# Designing a nanobody against a four helix bundle protein

The target is a four helix bundle protein from Candidatus Kerfeldbacteria.

Target sequence: MKEFKNYKDLDIWKKSFAFGLMIFDLCKKIPDNSVNRVLINQIIRSVTSIAGNIAEGSGASTKKDFINYLNNARKSAIETDNWRVFIFKTNQIASSSKEMLKAKSEEIIRILTTIIKNSKK

Starting nanobody, numbered sequentially along the chain: DVQLVESGGGLVQPGGSLRLSCAASESISNFLSLAWYRQGPGEQRELVAVITVFDDTDYADSVKGRFTISRDNAKNMVYLLMSNLRPEDTAVYYCNRLDAEPWGQGTQVTVSS

Here is the predicted structure of the unmutated complex.
């Protein structure tokens, strides 16, 4: 497999990074209490791991290794979606923000799932 | 902002062929997968064909053996070669990355006698 020029050129990295920043903004808006501190800690770790795994994978020298990093990114995206659901159910969030974050989360998971699925063939 | 612009649609008789083109505003190697979708009158948009950055391809069952997706990285182009066209292939065809937003205007394919 060819190495990618720069992980920042990958559209999925850009989307995952931007999603992470949106999650940071969400975390700043919810009340500071003991339950939310746990959720914030968990979602920040998982959402940053999405872009982190994509960036690390961009340096892979084989297709197999690259796909393995993308699978780790997908697992982190699914975990982030889990924490998003917890935050949405336990906090007051504007409807438009909920729809936007949900759509972005599902989009990232779909992109990663599709490349992994089609590359196992 | 990435733009993907579809072209090459038209009116064709059943059994005919068309090649759709999709011009990208940036390097198509930046996307893990690119796809063609279609939307018939009153129908939901459906995935027709996928090509990955590794040139792996997949197709909807309804078009397997008749449609071929390909890409040309040097020209920043994605293609859909459609053969043995049927009236049920009539739709607006869209090229997109799998993240789906926003959609372009598409290109109309009409298969009628």
């Amino acid at each position: 497999m060819k190495e990618f020029k720069n992980y920042k050129d990958l559209d999925i990295w850009k989307k995952s990074f931007a999603f992470g920043l949106m999650i940071f903004d969400l975390c700043k808006k919810i009340p500071d209490n003991s339950v939310n501190r746990v959720l914030i800690n968990q979602i920040i770790r998982s959402v940053t791991s999405i872009a982190g795994n994509i960036a690390e994978g961009s340096g892979a020298s084989t297709k197999k290794d690259f796909i393995n990093y993308l699978n780790n990114a997908r697992k982190s995206a699914i975990e982030t979606d889990n924490w998003r659901v917890f935050i949405f159910k336990t906090n007051q969030i504007a409807s438009s923000s909920k729809e936007m974050l949900k759509a972005k989360s599902e989009e990232i998971i779909r992109i990663l799932t599709t490349i992994i699925k089609n590359s196992k063939k | 902002d990435v733009q993907l612009v579809e072209s090459g649609g038209g009116l064709v008789q059943p059994g005919g062929s068309l090649r759709l083109s999709c011009a990208a505003s940036e390097s198509i190697s930046n996307f893990l997968s690119l796809a063609w979708y279609r939307q018939g009158p009153g129908e939901q948009r459906e995935l027709v064909a996928v090509i990955t950055v590794f040139d792996d391809t997949d197709y909807a069952d309804s078009v397997k053996g008749r449609f071929t997706i390909s890409r040309d990285n040097a020209k920043n182009m994605v293609y859909l070669l459609m053969s043995n066209l049927r009236p049920e292939d009539t739709a607006v065809y869209y090229c997109n990355r799998l993240d789906a937003e926003p959609w372009g205007q598409g290109t109309q394919v009409t298969v009628s006698s």

However plausible they look, the structures and binding effects described here are computed predictions, not measurements.

## Mutant 1

Problem: Is Phe31Trp/Asp58Leu predicted to make this binder stickier to the target?

Solution: No, far less sticky in the prediction. In the starting binder, Phe31 of CDR1 rests against target Asp11, and Asp58 of CDR2 forms a salt bridge with target Lys121. The mutant cannot be placed reliably on the target, so the bulkier ring and the lost charge both remain suspects.

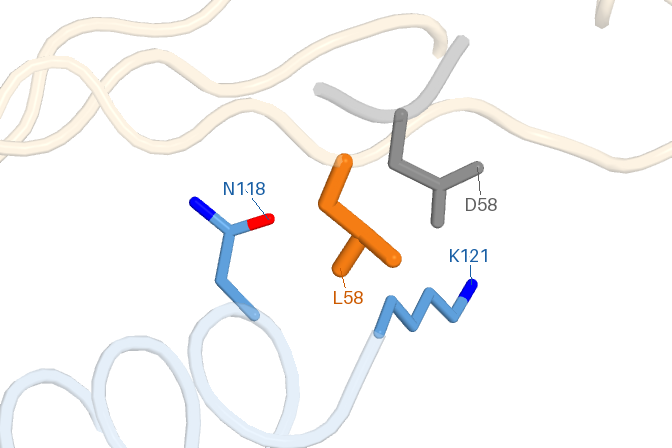
Asp58Leu, with the old side chain in gray, the new one in orange, and target Asn118 and Lys121 in blue. These views use one predicted model apiece and draw its polar contacts as dashes; the description keeps to bonds found in a majority of the models.

## Mutant 2

Problem: Is any binding penalty expected from Thr52Ser/Arg97Glu?

Solution: Yes, a large predicted penalty, and no convincing complex emerges. Binder Thr52 lies against target Ile115 and Asn118, while Arg97 in CDR3 pairs with target Asp11. Serine gives up a methyl group, and glutamate would turn attraction into repulsion. Either could hurt.

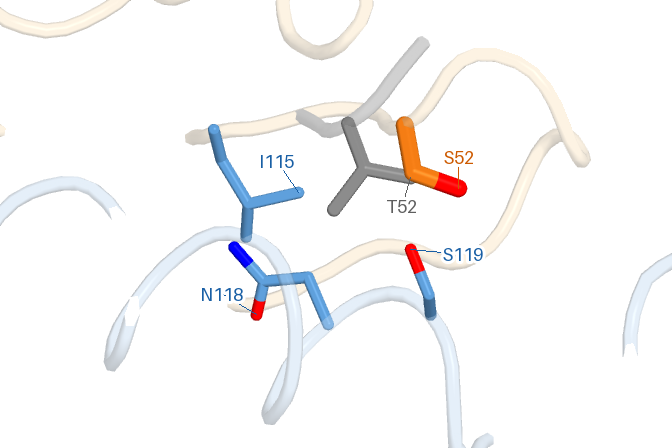
Thr52Ser with target Ile115, Asn118 and Ser119.

## Mutant 3

Problem: Is predicted binding lost with Asp56Glu/Asp99Arg?

Solution: Yes, computed binding declines sharply, leaving the binder's placement uncertain. Binder Asp56 forms a salt bridge with target Lys63 and touches target Asn118 and Ser119, a fit that longer glutamate may spoil. Binder Asp99 only grazes target Glu107 and Arg110, and an arginine there might be repelled by the latter.

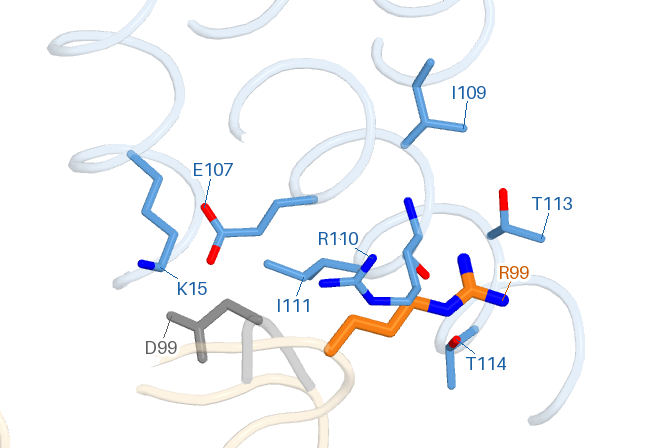
Asp99Arg laid onto the earlier design's pose, with target residues including Glu107 and Arg110.

## Mutant 4

Problem: For Asn30Val/Val53Ile, which way does predicted binding move?

Solution: Upward: modelled binding improves, and this becomes the current lead. Like asparagine, binder Val30 touches target Asp9 and hydrogen-bonds to target Asp11, backbone to backbone. Binder Ile53 meets target Phe4 as valine does, perhaps helped by its larger nonpolar surface. Elsewhere, binder Ser29 gains a hydrogen bond to the backbone of target Glu3, while binder Leu32 leaves target Phe66. Neither replacement can be credited alone.

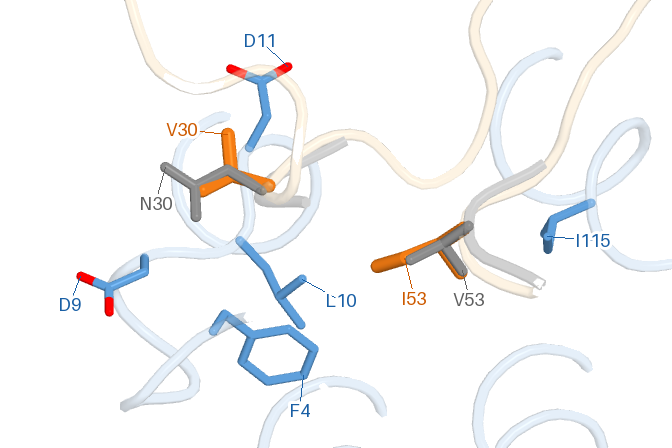
Asn30Val/Val53Ile with target residues including Phe4, Asp9 and Asp11.

## Mutant 5

Problem: Is Ile53Val/Asp56Glu expected to bind worse than the current lead?

Solution: Yes, far worse by prediction, with no dependable binding arrangement. In the lead, Ile53 contacts target Phe4 and Asp56 pairs with target Lys63. The starting binder accommodates Val53, whereas Glu56 also appears in mutant 3. This suggests, without proving, that length matters at position 56 even when charge is kept.

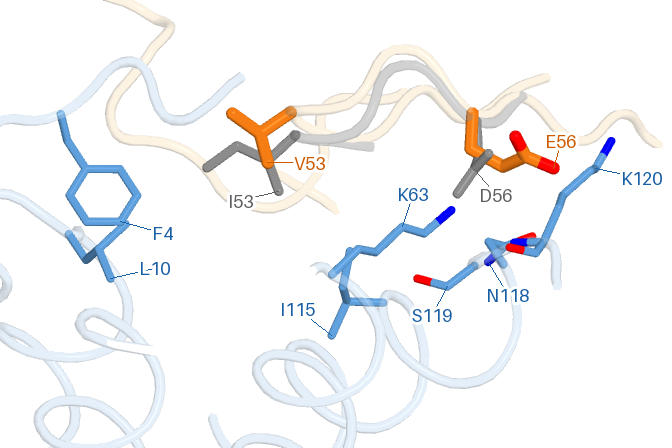
Ile53Val/Asp56Glu laid onto the earlier design's pose, with target residues including Phe4 and Lys63.

## Mutant 6

Problem: Should we prioritize Phe31Tyr/Asp56Asn when choosing binders to make?

Solution: No, deprioritize it; predicted binding falls steeply. Tyrosine adds a hydroxyl to the ring beside target Asp11. Asparagine keeps roughly the shape of binder Asp56 but lacks the charge for its salt bridge with target Lys63. That loss is a plausible cause, though the mutant's structure is too uncertain to tell.

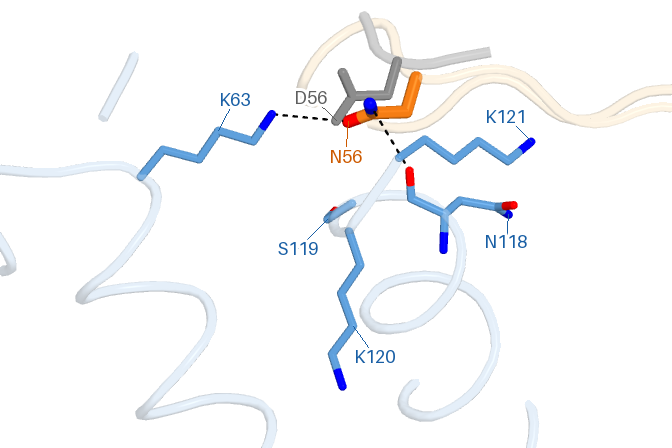
Asp56Asn with target residues including Lys63, Asn118 and Ser119.

## Mutant 7

Problem: Does Val30Asn/Val50Leu make the modelled binder stickier?

Solution: Yes, it is predicted to be stickier, and both replacements pass into the current lead. Restoring Asn30 preserves the contacts with target Asp9 and Asp11. In CDR2, Val50 only skims target Thr114 and Asn118, whereas leucine settles against Asn118, so its extra reach may help.

Binder Leu32 also regains target Phe66, and binder Asp56 takes over from Thr52 in touching target Asn118. The improvement comes despite lost hydrogen bonds to target Glu3 and the approach of binder Glu26 to the target's like-charged Asp11.

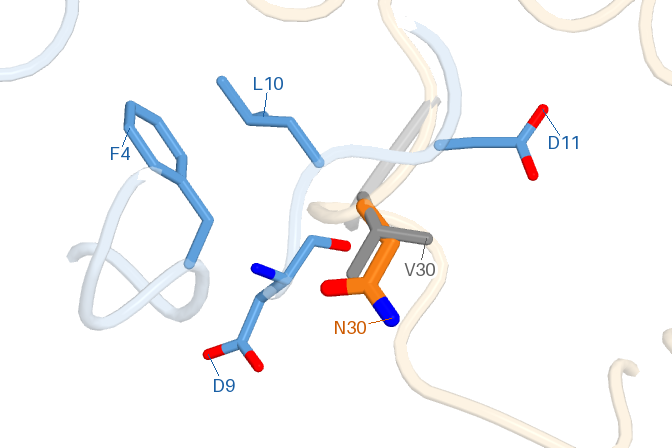
Val30Asn with target Phe4, Asp9, Leu10 and Asp11.

## Mutant 8

Problem: Does Phe31Lys/Thr57Glu carry any predicted binding penalty?

Solution: Yes, the computed penalty is heavy, and no reliable complex is found. Lysine substitutes a flexible chain for the ring resting on target Asp11, and its complementary charge does not rescue this mutant. Binder Thr57 has no lasting target contact, so the contacts cannot explain any effect of glutamate there.

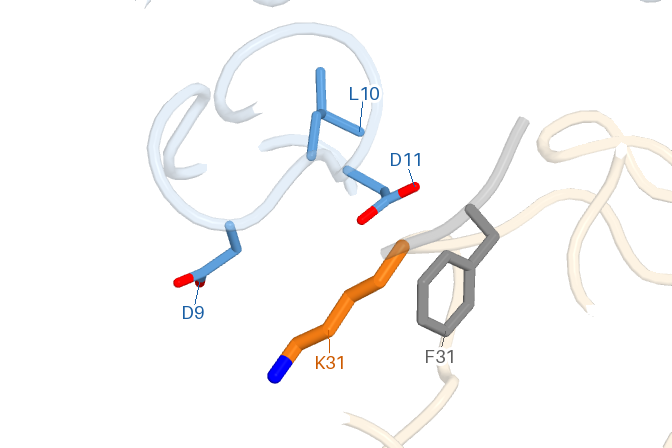
Phe31Lys with target Asp9, Leu10 and Asp11.

## Mutant 9

Problem: Is modelled binding lost with Ser33Ile/Ala100Leu?

Solution: No, a gain is predicted, making this the current lead. In CDR1, Ser33 merely brushes target Thr114 and Ile115, but isoleucine nestles against both and against target Ile111. In CDR3, Ala100 has no steady partner, but leucine reaches target Lys15 and Glu107, whose side chains offer nonpolar carbon as well as charge.

Binder Leu32 also gains target Ile111, binder Leu98 gains a backbone hydrogen bond with target Arg110, and binder Arg97 no longer sits near the target's positive Lys15. Burying more nonpolar surface probably helps, although each replacement's share is unknown.

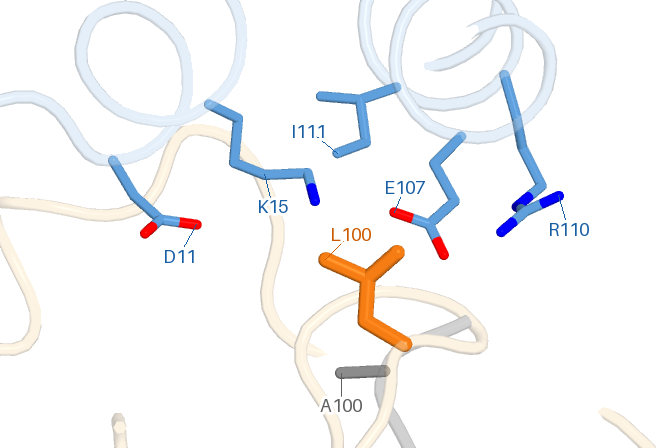
Ala100Leu with target residues including Lys15 and Glu107.

## Mutant 10

Problem: In which direction does Ile53Asn/Asp56Met shift predicted binding?

Solution: Downward: computed binding deteriorates greatly, and the binder finds no clear position. In the lead, Ile53 lightly touches target Lys2, Leu10 and Ile115, partly nonpolar surroundings that may suit asparagine poorly. Methionine cannot reproduce binder Asp56's salt bridge to target Lys63 and is unlikely to keep its hydrogen bond to target Ser119.

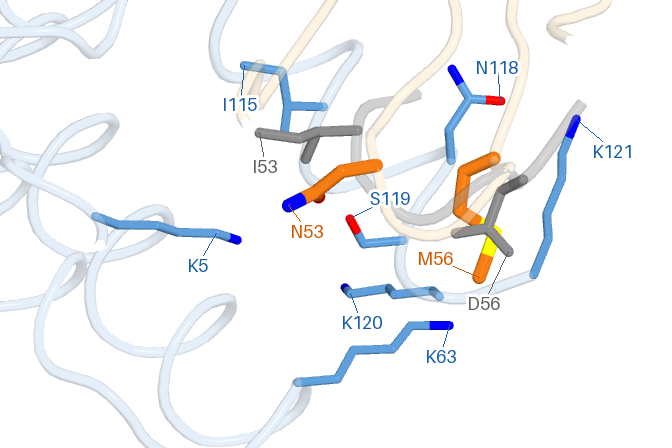
Ile53Asn/Asp56Met with target residues including Lys63, Ile115 and Ser119.

## Mutant 11

Problem: Is Ile33Ser/Leu100Gly a worse predicted binder than the current lead?

Solution: Yes, it is predicted to be much worse. Binder Ser33 loses target Ile111 and scarcely reaches Thr114 and Ile115, while Gly100 gives up target Lys15 and Glu107. A new salt bridge between binder Asp99 and target Arg110 does not compensate. This mirrors mutant 9 and supports the value of nonpolar bulk at one or both positions.

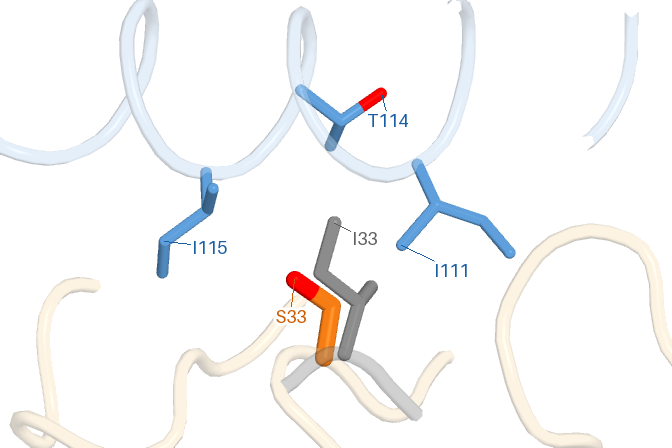
Ile33Ser with target Ile111, Thr114 and Ile115.

## Mutant 12

Problem: Does Asp58Tyr/Leu100Val deserve priority among binders to make?

Solution: No, predicted binding falls. Binder position 58 only grazes target Asn118 with either side chain, and Val100 still touches target Lys15 and Glu107, so the direct contacts explain little. Binder Arg97 is again close to target Lys15, hinting that shorter valine may permit a less favorable arrangement of charges.

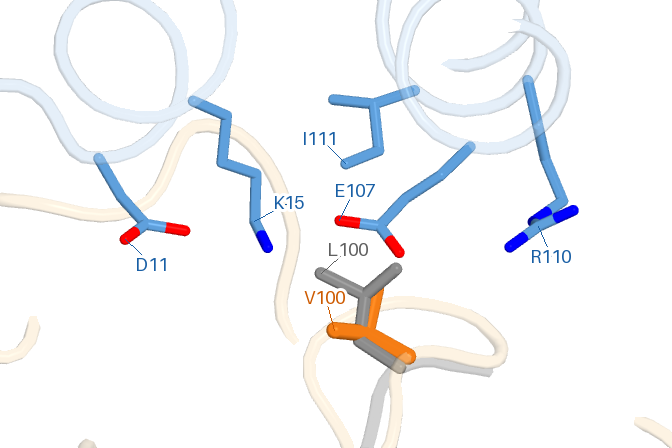
Leu100Val with target residues including Lys15 and Glu107.

## Mutant 13

Problem: Is Ser27Asn/Leu100Glu expected to make the binder stickier?

Solution: No, it is predicted to be less sticky. Binder position 27 makes no persistent contact before or after. Where leucine simply rests on target Lys15 and Glu107, glutamate forms a salt bridge with Lys15 but also sits near the target's negative Asp11 and Glu107. Repulsion may outweigh the new attraction.

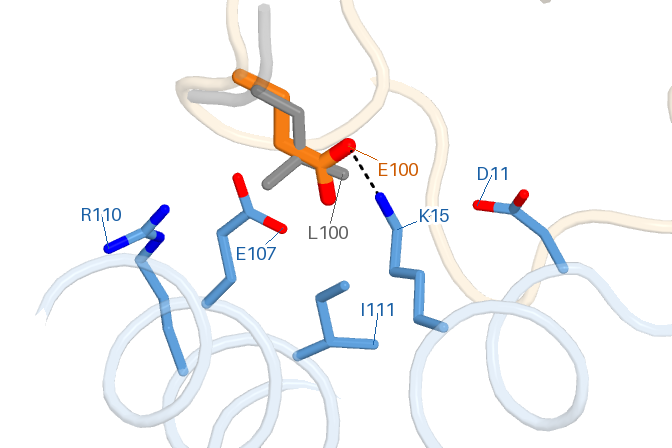
Leu100Glu with target residues including Asp11, Lys15 and Glu107.

## Mutant 14

Problem: Any predicted binding penalty from Phe31Val/Leu98Gly?

Solution: Yes, a large one is computed. Binder Val31 still touches target Asp11. Binder Leu98, however, lies across target Arg110, Ile111 and Thr114, and glycine retains only a faint contact with Arg110, without the backbone hydrogen bond. Lost packing and a looser CDR3 are likely contributors, though binder Leu32 also parts from target Leu70.

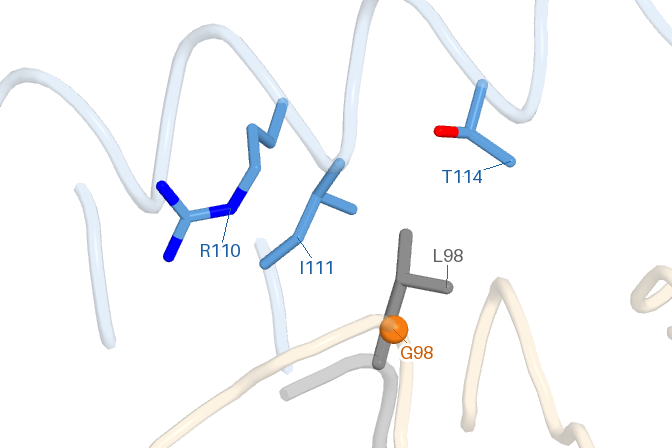
Leu98Gly with target Arg110, Ile111 and Thr114.

## Mutant 15

Problem: Is computed binding lost with Phe31Trp/Arg97Thr?

Solution: Yes, predicted binding declines markedly. Tryptophan keeps phenylalanine's contact with target Asp11, but short, neutral threonine loses arginine's salt bridge to that residue. Binder Leu32 gains a backbone hydrogen bond with target Asp11 yet loses target Leu70. The missing bridge is a reasonable explanation, although Trp31, also present in mutant 1, may contribute.

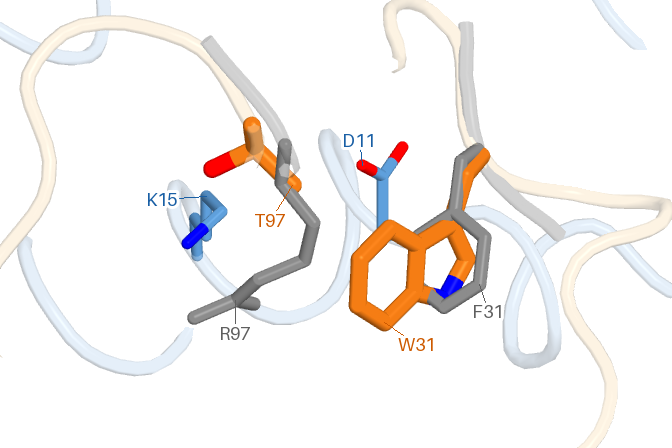
Phe31Trp/Arg97Thr with target Asp11 and Lys15.

## Mutant 16

Problem: For Asn30Asp/Asp56Gln, what is the direction of any predicted change in binding?

Solution: Downward: modelled binding deteriorates severely, with no trustworthy structure for the complex. Binder Asn30 sits by target Asp9 and Asp11, where another negative charge would probably be repelled. Glutamine both lengthens and neutralizes binder position 56, the partner of target Lys63.

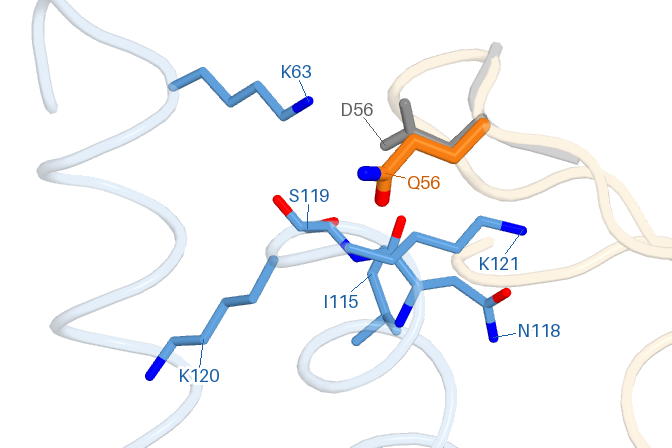
Asp56Gln laid onto the earlier design's pose, with target residues including Lys63, Asn118 and Ser119.

## Mutant 17

Problem: Is Ile33Tyr/Phe54Pro predicted to bind worse than the current lead?

Solution: Yes, far worse in the prediction, and its placement is unresolved. Tyrosine may be too large for binder Ile33's place against target Ile111, Thr114 and Ile115. Binder Phe54 covers target Lys63, Phe66, Ile67 and Ile115; proline removes that aromatic surface and could distort CDR2.

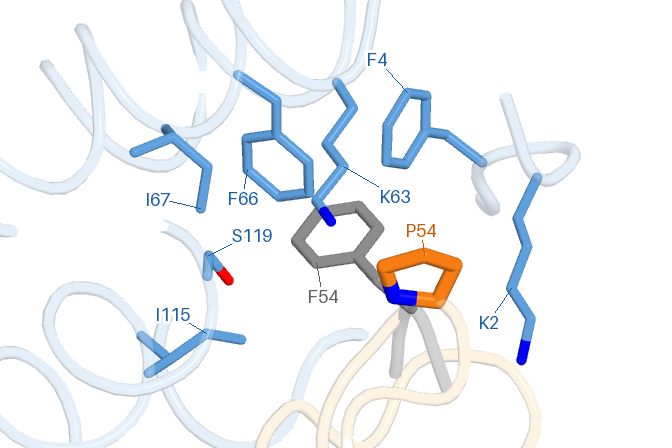
Phe54Pro laid onto the earlier design's pose, with target residues including Lys63, Phe66, Ile67 and Ile115.

## Mutant 18

Problem: Should we prioritize making Ser29Ala/Arg97Val?

Solution: No, expected binding falls a long way. Binder position 29 has only a glancing contact with target Leu10 either way. Val97 loses the salt bridge to target Asp11, and binder Leu98 and Asp99 lose their backbone hydrogen bonds with target Arg110. Together with mutants 2 and 15, this suggests that Arg97 helps anchor CDR3.

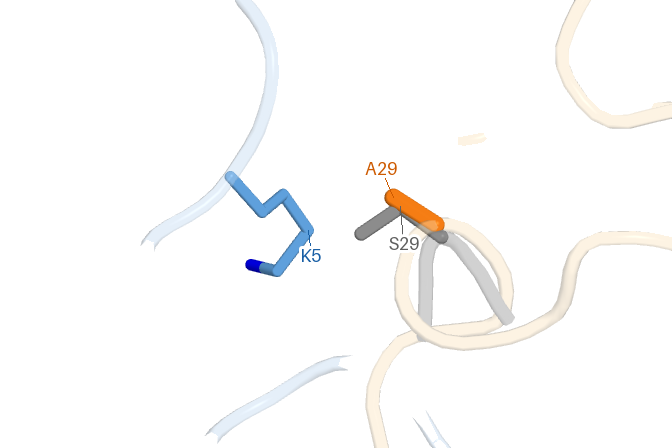
Ser29Ala with target Lys5.

## What this target wants from a binder

The best design overall is mutant 9, which differs from the start by Ser33Ile/Val50Leu/Val53Ile/Ala100Leu. It is predicted to bind far better than the starting nanobody, and its interface is modelled with confidence.

Final sequence: DVQLVESGGGLVQPGGSLRLSCAASESISNFLILAWYRQGPGEQRELVALITIFDDTDYADSVKGRFTISRDNAKNMVYLLMSNLRPEDTAVYYCNRLDLEPWGQGTQVTVSS

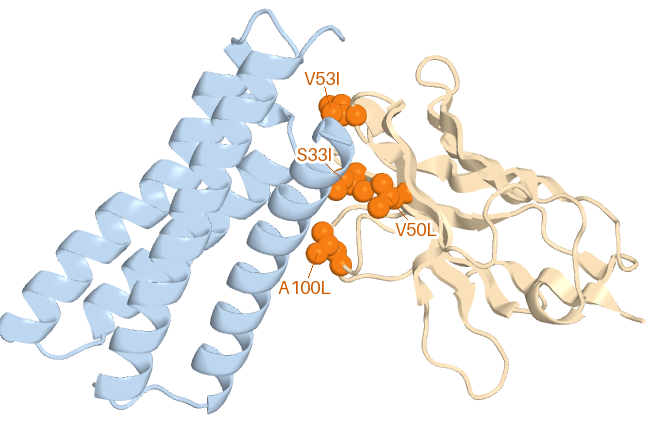
The whole final complex, with the target pale blue, the binder pale orange, and side chains that differ from the start as orange spheres.

The predictions favor nonpolar side chains over the target's helical surface around Ile111, Thr114 and Ile115. Binder Leu32, Ile33, Phe54 and Leu98 supply most of this packing, with Thr52 alongside and Leu100 extending it to target Lys15 and Glu107. Binder Leu50 and Ile53 arrive in improved mutants but are not among the main final contacts.

Around that core, the predictions favor keeping binder Asp56, a short acid facing target Lys63 and Ser119, and binder Arg97, a long positive side chain facing target Asp11. That same Asp11 meets the binder's Phe31 ring and the backbone of position 30, which accepts asparagine or valine. Binder Glu26 adds a salt bridge with target Lys14.

The predictions disfavor mutants that replace binder Phe31, Asp56 or Arg97, shrink positions 33, 98 or 100, put acids at 30 or 100, or combine tyrosine at 33 with proline at 54. Because the replacements come in pairs, each preference at a single position remains an inference.